Biochemist: How does a nanobody grip a surface that mixes aromatic and aliphatic side chains with charged ones? The target is a DUF4440 domain-containing protein from Bacilli.

Target: MKPENRESGQFIEVLHPDFKEFGMSGKVYDRSDFECIELHVAEYEISDFQVEHLAEDCRLCTYTLIDHTRHIKTNRTSIWKMHEGDWKLLFHQGTVKQDPY

Starting nanobody: QVQLQESGGGLVQAGGSLRLSCTTSGFTSSPYVISWFRQAPGEEREFVGAIHVLLDAPDYADSVKGRFTISRDNAKNTFYLQMNSLKTEDTAVYYCAKIPARYDYRRPSDVEYWGQGTQVTVSS

Co-folded model of the target and the binder:
């Protein structure tokens, strides 16, 4: 997310009240961790984006995120859920892709 | 009211370059993706590429990867499709499209709003 498009209140409004993220370091984040947004500048690319309809009010998105700045690839999972008439991000996780043995 | 308008289409020689623009207006309450699709006569609309607006991260169809680049202006209301090394097979009407980020932006059936399209013709 680029700085000029991100206000703390606007970004947090995307998140479900029960939002949880497992960070690549293993740290767990919740909605309150995003009340003060720290902006990250990176050159990203997406591949293999897919959506599963788990339920009428629930979507699973999976994709690969390529960070061209840090030279890291991650597999990403996002779960979106309807909450009070709006779609909110319920869960996010990124896992670093490793070369196979 | 959400509106999308493409511009920048035209006639170009094979091997040449062309840059398309998509200007957006209207309100959205959730993260979205801007996709580019193209349609040759008698064909179905085909995914070209997309940019996830929240992540500022593009995705490309294999047929255009390395030749086409998607970007966004600083005001965040105009999106660009830079087309390099154009081939006659790239001849089509090009559409920009707005899709909620929770939908499959590669599928025409998931598009929420379509632009009107701009013609690109690549001559040999």
């Amino acid at each position: 997310m680029k700085p000029e498009n991100r206000e703390s209140g606007q970004f947090i409004e995307v998140l479900h009240p029960d939002f949880k993220e497992f960070g690549m370091s293993g740290k767990v984040y919740d909605r309150s961790d995003f009340e003060c947004i720290e902006l990250h500048v990176a050159e990203y690319e997406i591949s293999d984006f897919q959506v599963e309809h788990l339920a009428e009010d629930c979507r699973l998105c999976t994709y690969t995120l390529i960070d061209h700045t840090r030279h890291i690839k991650t597999n990403r999972t996002s779960i979106w859920k309807m909450h009070e008439g709006d779609w909110k991000l319920l869960f996010h996780q990124g896992t670093v892709k490793q070369d196979p043995y | 009211q959400v509106q999308l308008q493409e511009s920048g289409g035209g006639l170009v020689q094979a091997g040449g370059s062309l840059r398309l623009s998509c200007t957006t207006s209207g309100f959205t309450s959730s993260p979205y993706v801007i996709s580019w699709f193209r349609q040759a006569p008698g064909e179905e609309r085909e995914f070209v590429g997309a940019i996830h607006v929240l992540l500022d991260a593009p995705d490309y169809a294999d047929s255009v990867k390395g030749r086409f680049t998607i970007s966004r202006d600083n005001a965040k209301n105009t999106f660009y499709l830079q087309m390099n090394s154009l081939k006659t097979e790239d001849t089509a009407v090009y559409y920009c499209a707005k899709i909620p980020a929770r939908y499959d932006y590669r599928r025409p059936s998931d598009v929420e709003y379509w632009g009107q399209g701009t013609q690109v013709t690549v001559s040999s």

Structural biologist: It has to cover nonpolar surface without stranding charges away from water. All the structures and outcomes here are computed, not measured. Numbering runs sequentially along each chain, not by an antibody scheme.

Biochemist: In the binder's CDR3, A101 grazes target F49 and C61, and Y105 rests against F49. Would A101F/Y105F be a gain or a loss for binding?

Structural biologist: A predicted loss, and the binder can no longer be placed reliably. Phenylalanine may be too bulky at 101, though this design doesn't separate the mutations.

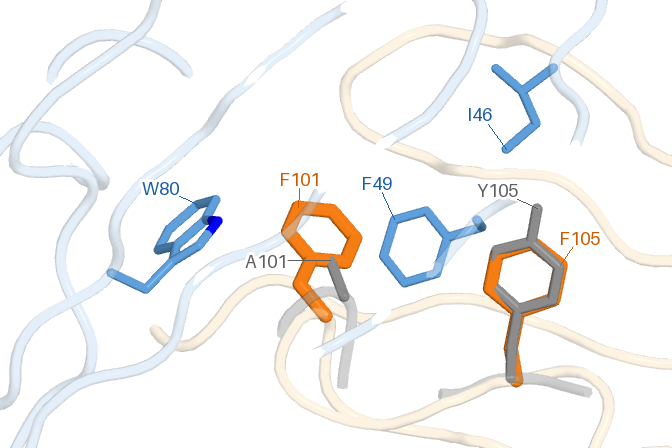
A101F/Y105F near target I46, F49 and W80, with old side chains gray, new ones orange and target residues blue. Each close-up shows one of several predicted models, with close polar atoms joined by dashes; the discussion ignores those that don't recur across predictions.

Biochemist: CDR1's P31 contacts target V14 and W80, while CDR2's P58 makes a backbone hydrogen bond with target I46. Is the effect of P31A/P58L on affinity positive, negative or null?

Structural biologist: Strongly positive in the prediction, so this becomes the parent sequence. A31 keeps V14, and L58 pairs with the backbone of both Y44 and I46. Binder L54 and A101 also reach target W80, and Y105 reaches I46. Proline lacks an amide hydrogen, so replacing it plausibly extends the strand pairing, but either mutation could contribute.

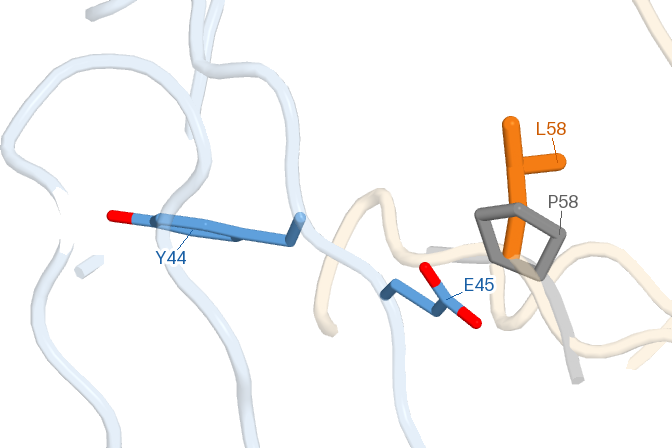
P58L beside target Y44 and E45.

Biochemist: Binder A57 nestles against target Y44 and I46. Should A57G go into affinity maturation?

Structural biologist: No; it is expected to undermine binding. Glycine hardly reaches either residue. Removing the methyl probably leaves a gap and loosens the backbone.

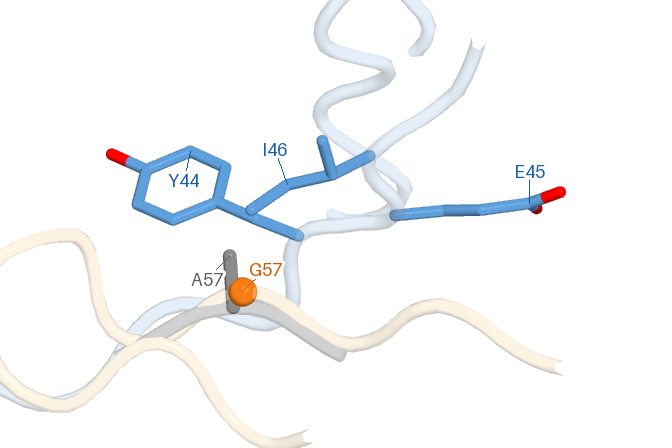
A57G beside target Y44, E45 and I46.

Biochemist: Binder A101 now meets target W80. How does A101S alter the interaction?

Structural biologist: The modelled interaction is diminished. Serine still meets W80, but its hydroxyl may give up water without finding a hydrogen-bond partner.

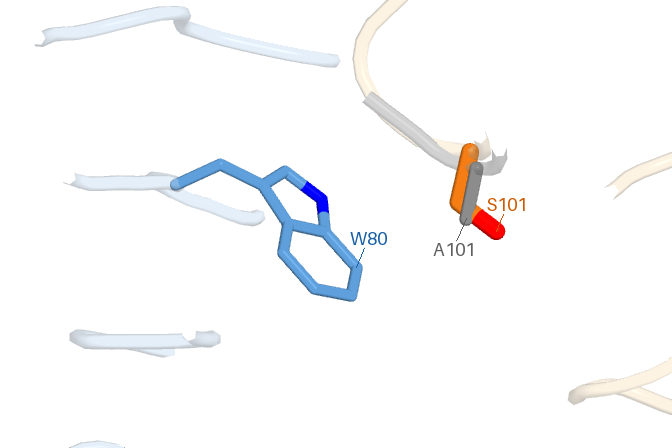
A101S beside target W80.

Biochemist: Binder L54 lies against target F11 and W80, and Y103 skims target F49, V51 and R59. Is L54I/Y103I a gain or a loss?

Structural biologist: Neither, by prediction, so the parent sequence stays. I54 keeps F11 and trades W80 for V14, I103 skims F49 and V51, and binder Y105 loses target I46. These patches seem to tolerate some nonpolar reshaping.

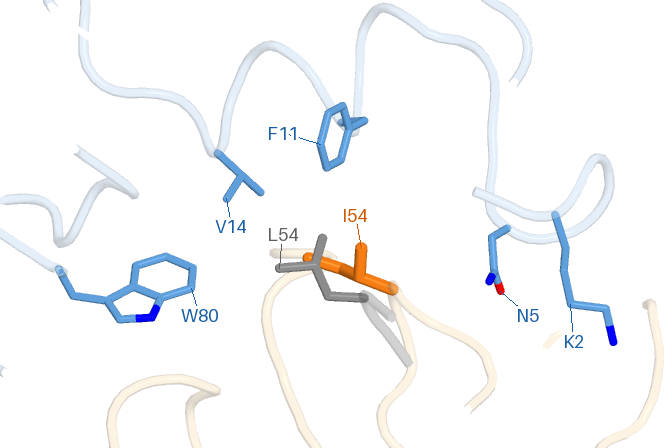
L54I among target F11, V14 and W80.

Biochemist: Binder S30 has no consistent partner, while Y105 contacts target I46 and F49. Which way does S30R/Y105L move affinity?

Structural biologist: Sharply down, as computed. The binder shifts, with its Y103 meeting target H53. R30 only brushes the target around N5, Q10 and V14, and L105 keeps F49 alone. A poorly accommodated arginine, the missing ring, or both could be responsible.

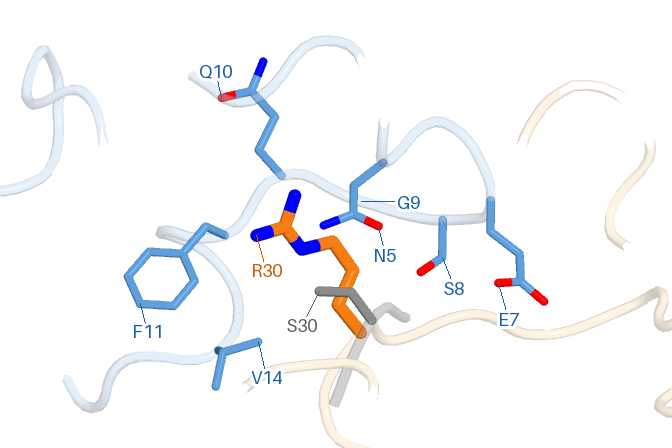
S30R near target N5, S8, G9, Q10 and V14.

Biochemist: CDR2's L55 leans on target Y63. Should L55D be carried forward?

Structural biologist: No; predicted binding suffers badly, and no dependable arrangement emerges. Aspartate presumably puts a charge that is costly to bury where leucine covers an aromatic ring.

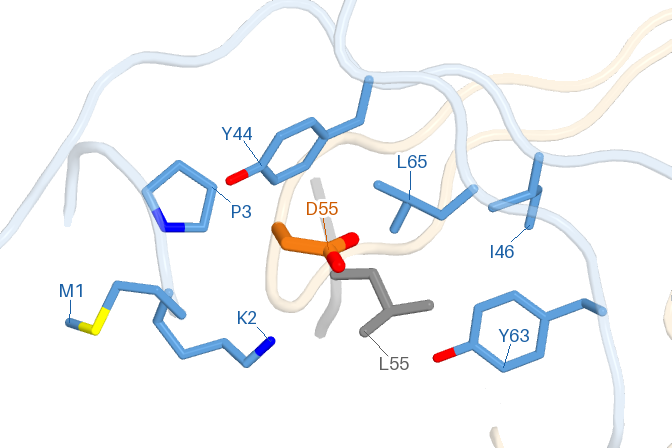
L55D overlaid on the parent's pose, near target Y44, I46, Y63 and L65.

Biochemist: In CDR1, S30 is still unengaged and A31 touches target V14. What does S30R/A31Y do to the interaction?

Structural biologist: It is greatly diminished in the model, with no trustworthy placement. Two large side chains may crowd this edge. Both designs containing S30R fare badly, but neither isolates it.

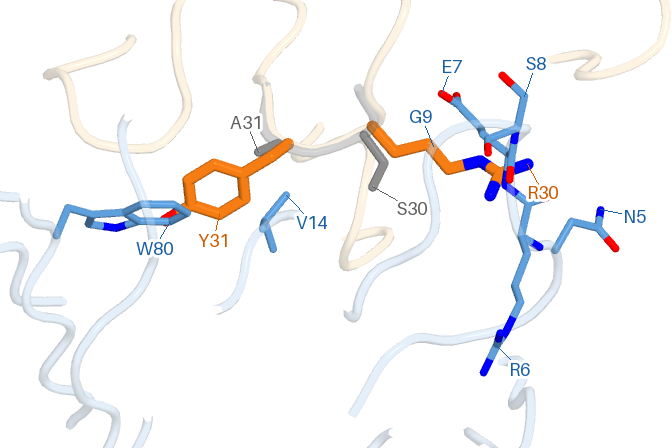
S30R/A31Y overlaid on the parent's pose, near target E7, V14 and W80.

Biochemist: Binder Y103 only skims target F49, V51 and R59. Would Y103R be a gain or a loss?

Structural biologist: A computed loss. R103 brushes F49 and V51, while binder R102 now lies close to target R59. Clustered positive charge is a likely cause.

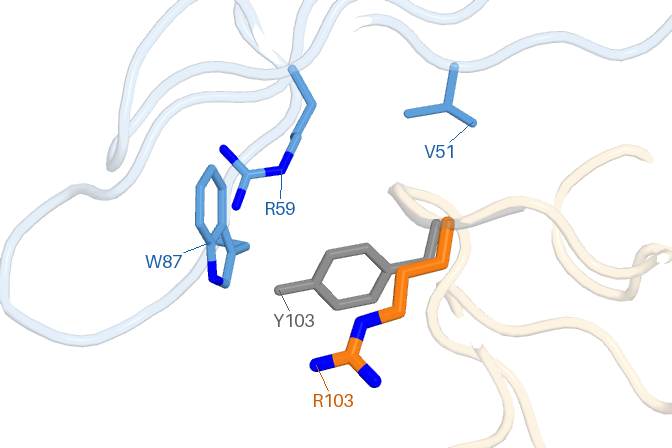
Y103R near target V51, R59 and W87.

Biochemist: Binder Y32 makes no lasting contact, and Y105 spans target I46 and F49. Is Y32F/Y105V positive, negative or null?

Structural biologist: Negative for predicted affinity. F32 stays unengaged, V105 merely grazes I46, and binder R102 again approaches target R59. Valine looks too short to replace the ring, although Y32F may share the blame.

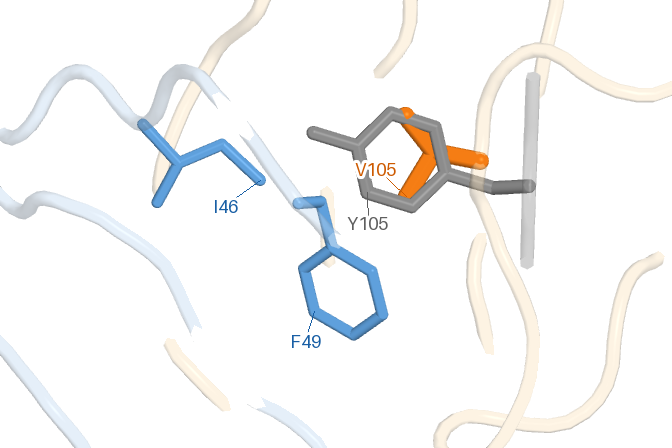
Y105V beside target I46 and F49.

Biochemist: CDR2's D56 sits near target E4. Does D56G belong in the maturation round?

Structural biologist: Yes; it is predicted to boost binding and joins the parent sequence. G56 lightly touches target A42 and Y44, and binder S30 now meets target E7. Removing repulsion between carboxylates probably helps, as may glycine's flexibility.

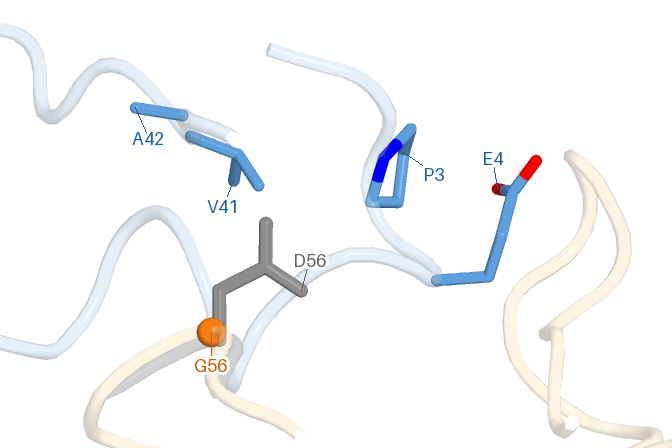
D56G near target P3, E4, V41 and A42.

Biochemist: Return to binder L55, against target Y63. How does L55Y change the interaction?

Structural biologist: It weakens in the prediction. Tyrosine keeps Y63 and hydrogen-bonds to target S78, and binder R106 bonds to the backbone of target F49, but Y105 loses target I46. The new bonds apparently don't repay the cost of fitting a larger ring.

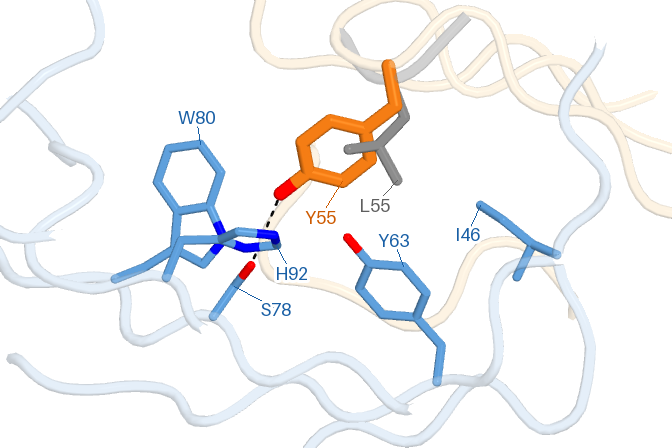
L55Y among target I46, Y63, S78 and W80.

Biochemist: Binder L58 pairs with the backbone of target Y44 and I46, and Y105 contacts I46 and F49. Gain or loss for L58Y/Y105F?

Structural biologist: Neither one, as modelled, and the parent sequence stands. All those contacts persist, suggesting that position 58 works through its backbone and 105 through its ring. That also makes A101F the likelier culprit in A101F/Y105F.

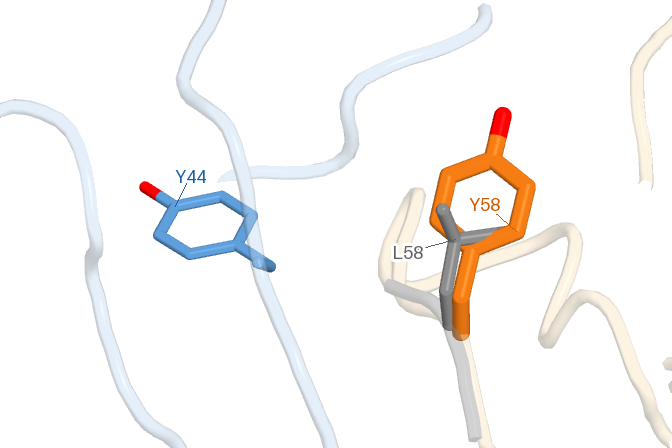
L58Y beside target Y44.

Biochemist: CDR3's R102 lies against target R59, W80 and W87. What is the effect of R102P on affinity?

Structural biologist: Positive, by prediction, so it enters the parent sequence. Proline keeps those partners and adds a backbone hydrogen bond to R59, while binder Y103 gains target W87. It probably relieves charge repulsion and stiffens the loop against the tryptophans.

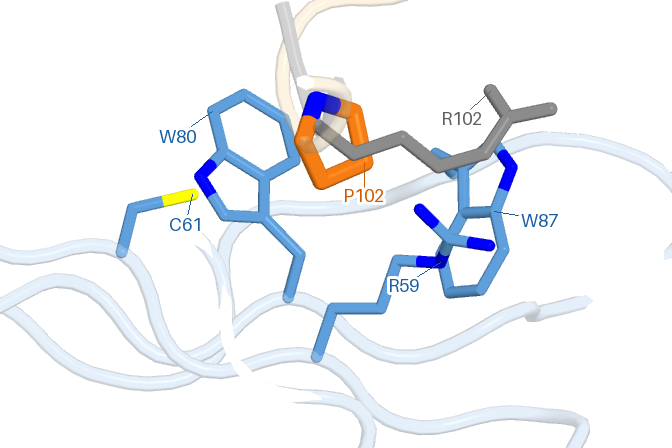
R102P among target R59, C61, W80 and W87.

Biochemist: Binder A57 still adjoins target Y44 and I46. Should A57R go forward?

Structural biologist: No; expected binding falls steeply. Arginine contacts target I46, Y63 and L65 and hydrogen-bonds to Y63, but the binder shifts. Despite fresh contacts elsewhere, its S30, H52 and L54 lose target E7, I46 and F11, respectively. Taken with A57G, this suggests a space sized for a methyl.

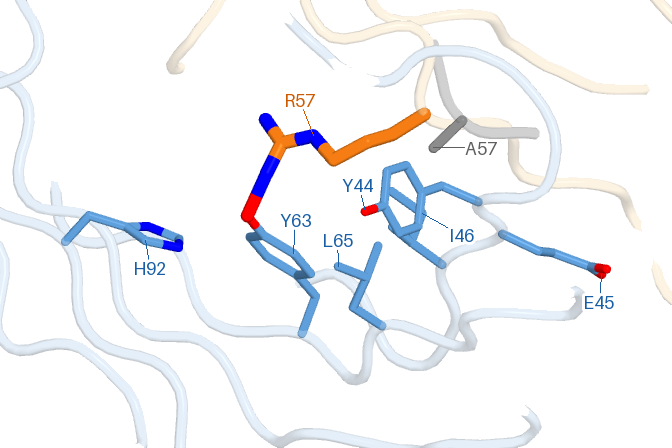
A57R among target Y44, I46, Y63 and L65.

Biochemist: Binder S30 touches target E7, and Y103 rests on target R59 and W87. How does S30T/Y103N alter the interaction?

Structural biologist: The predicted interaction is essentially unaltered, so neither mutation is kept. T30 retains E7. N103 exchanges the ring's packing for a hydrogen bond to R59, while binder P102 loses its own bond to that residue. The changes may roughly cancel.

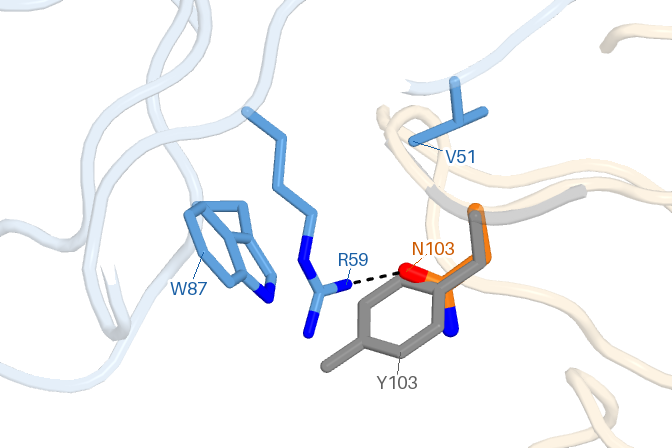
Y103N near target V51, R59 and W87.

Biochemist: Which design ranks highest overall?

Structural biologist: The one carrying P31A/D56G/P58L/R102P. Its interface is confidently modelled, and its predicted binding is far better than the starting nanobody's.

Its sequence: QVQLQESGGGLVQAGGSLRLSCTTSGFTSSAYVISWFRQAPGEEREFVGAIHVLLGALDYADSVKGRFTISRDNAKNTFYLQMNSLKTEDTAVYYCAKIPAPYDYRRPSDVEYWGQGTQVTVSS

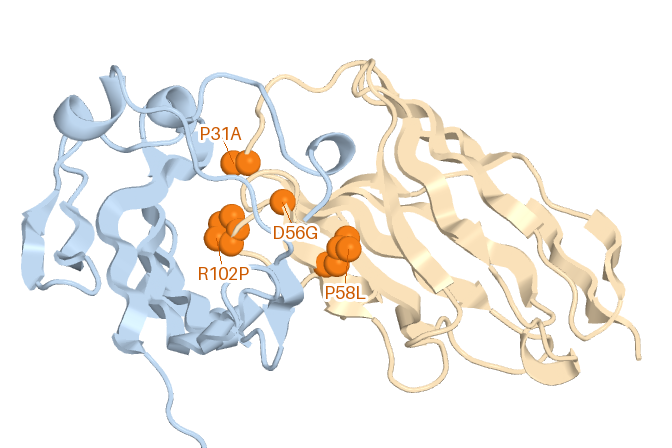
The whole final complex, with the target pale blue, the binder pale orange and side chains that differ from the start as orange spheres.

Biochemist: So what does this target want from a binder?

Structural biologist: The predictions favor a CDR2 that pairs with the target strand at Y44 and I46, using a backbone amide at binder position 58, where leucine or tyrosine serves. They favor alanine at 57, leucine at 55 against target Y63, and leucine or isoleucine at 54 against target F11. Around target W80 and W87, they favor the binder's compact A31, A101 and P102, with an aromatic ring at 105 for target F49. Binder position 103 is more permissive. Framework K65 and R72 form modelled salt bridges with target E45 and E7, though no mutation tests them.

The predictions disfavor negative charge at binder 55 or 56, positive charge near target R59, and large side chains in the snug positions, especially 57. An extra hydrogen bond is not expected to help if making it disturbs the surrounding packing.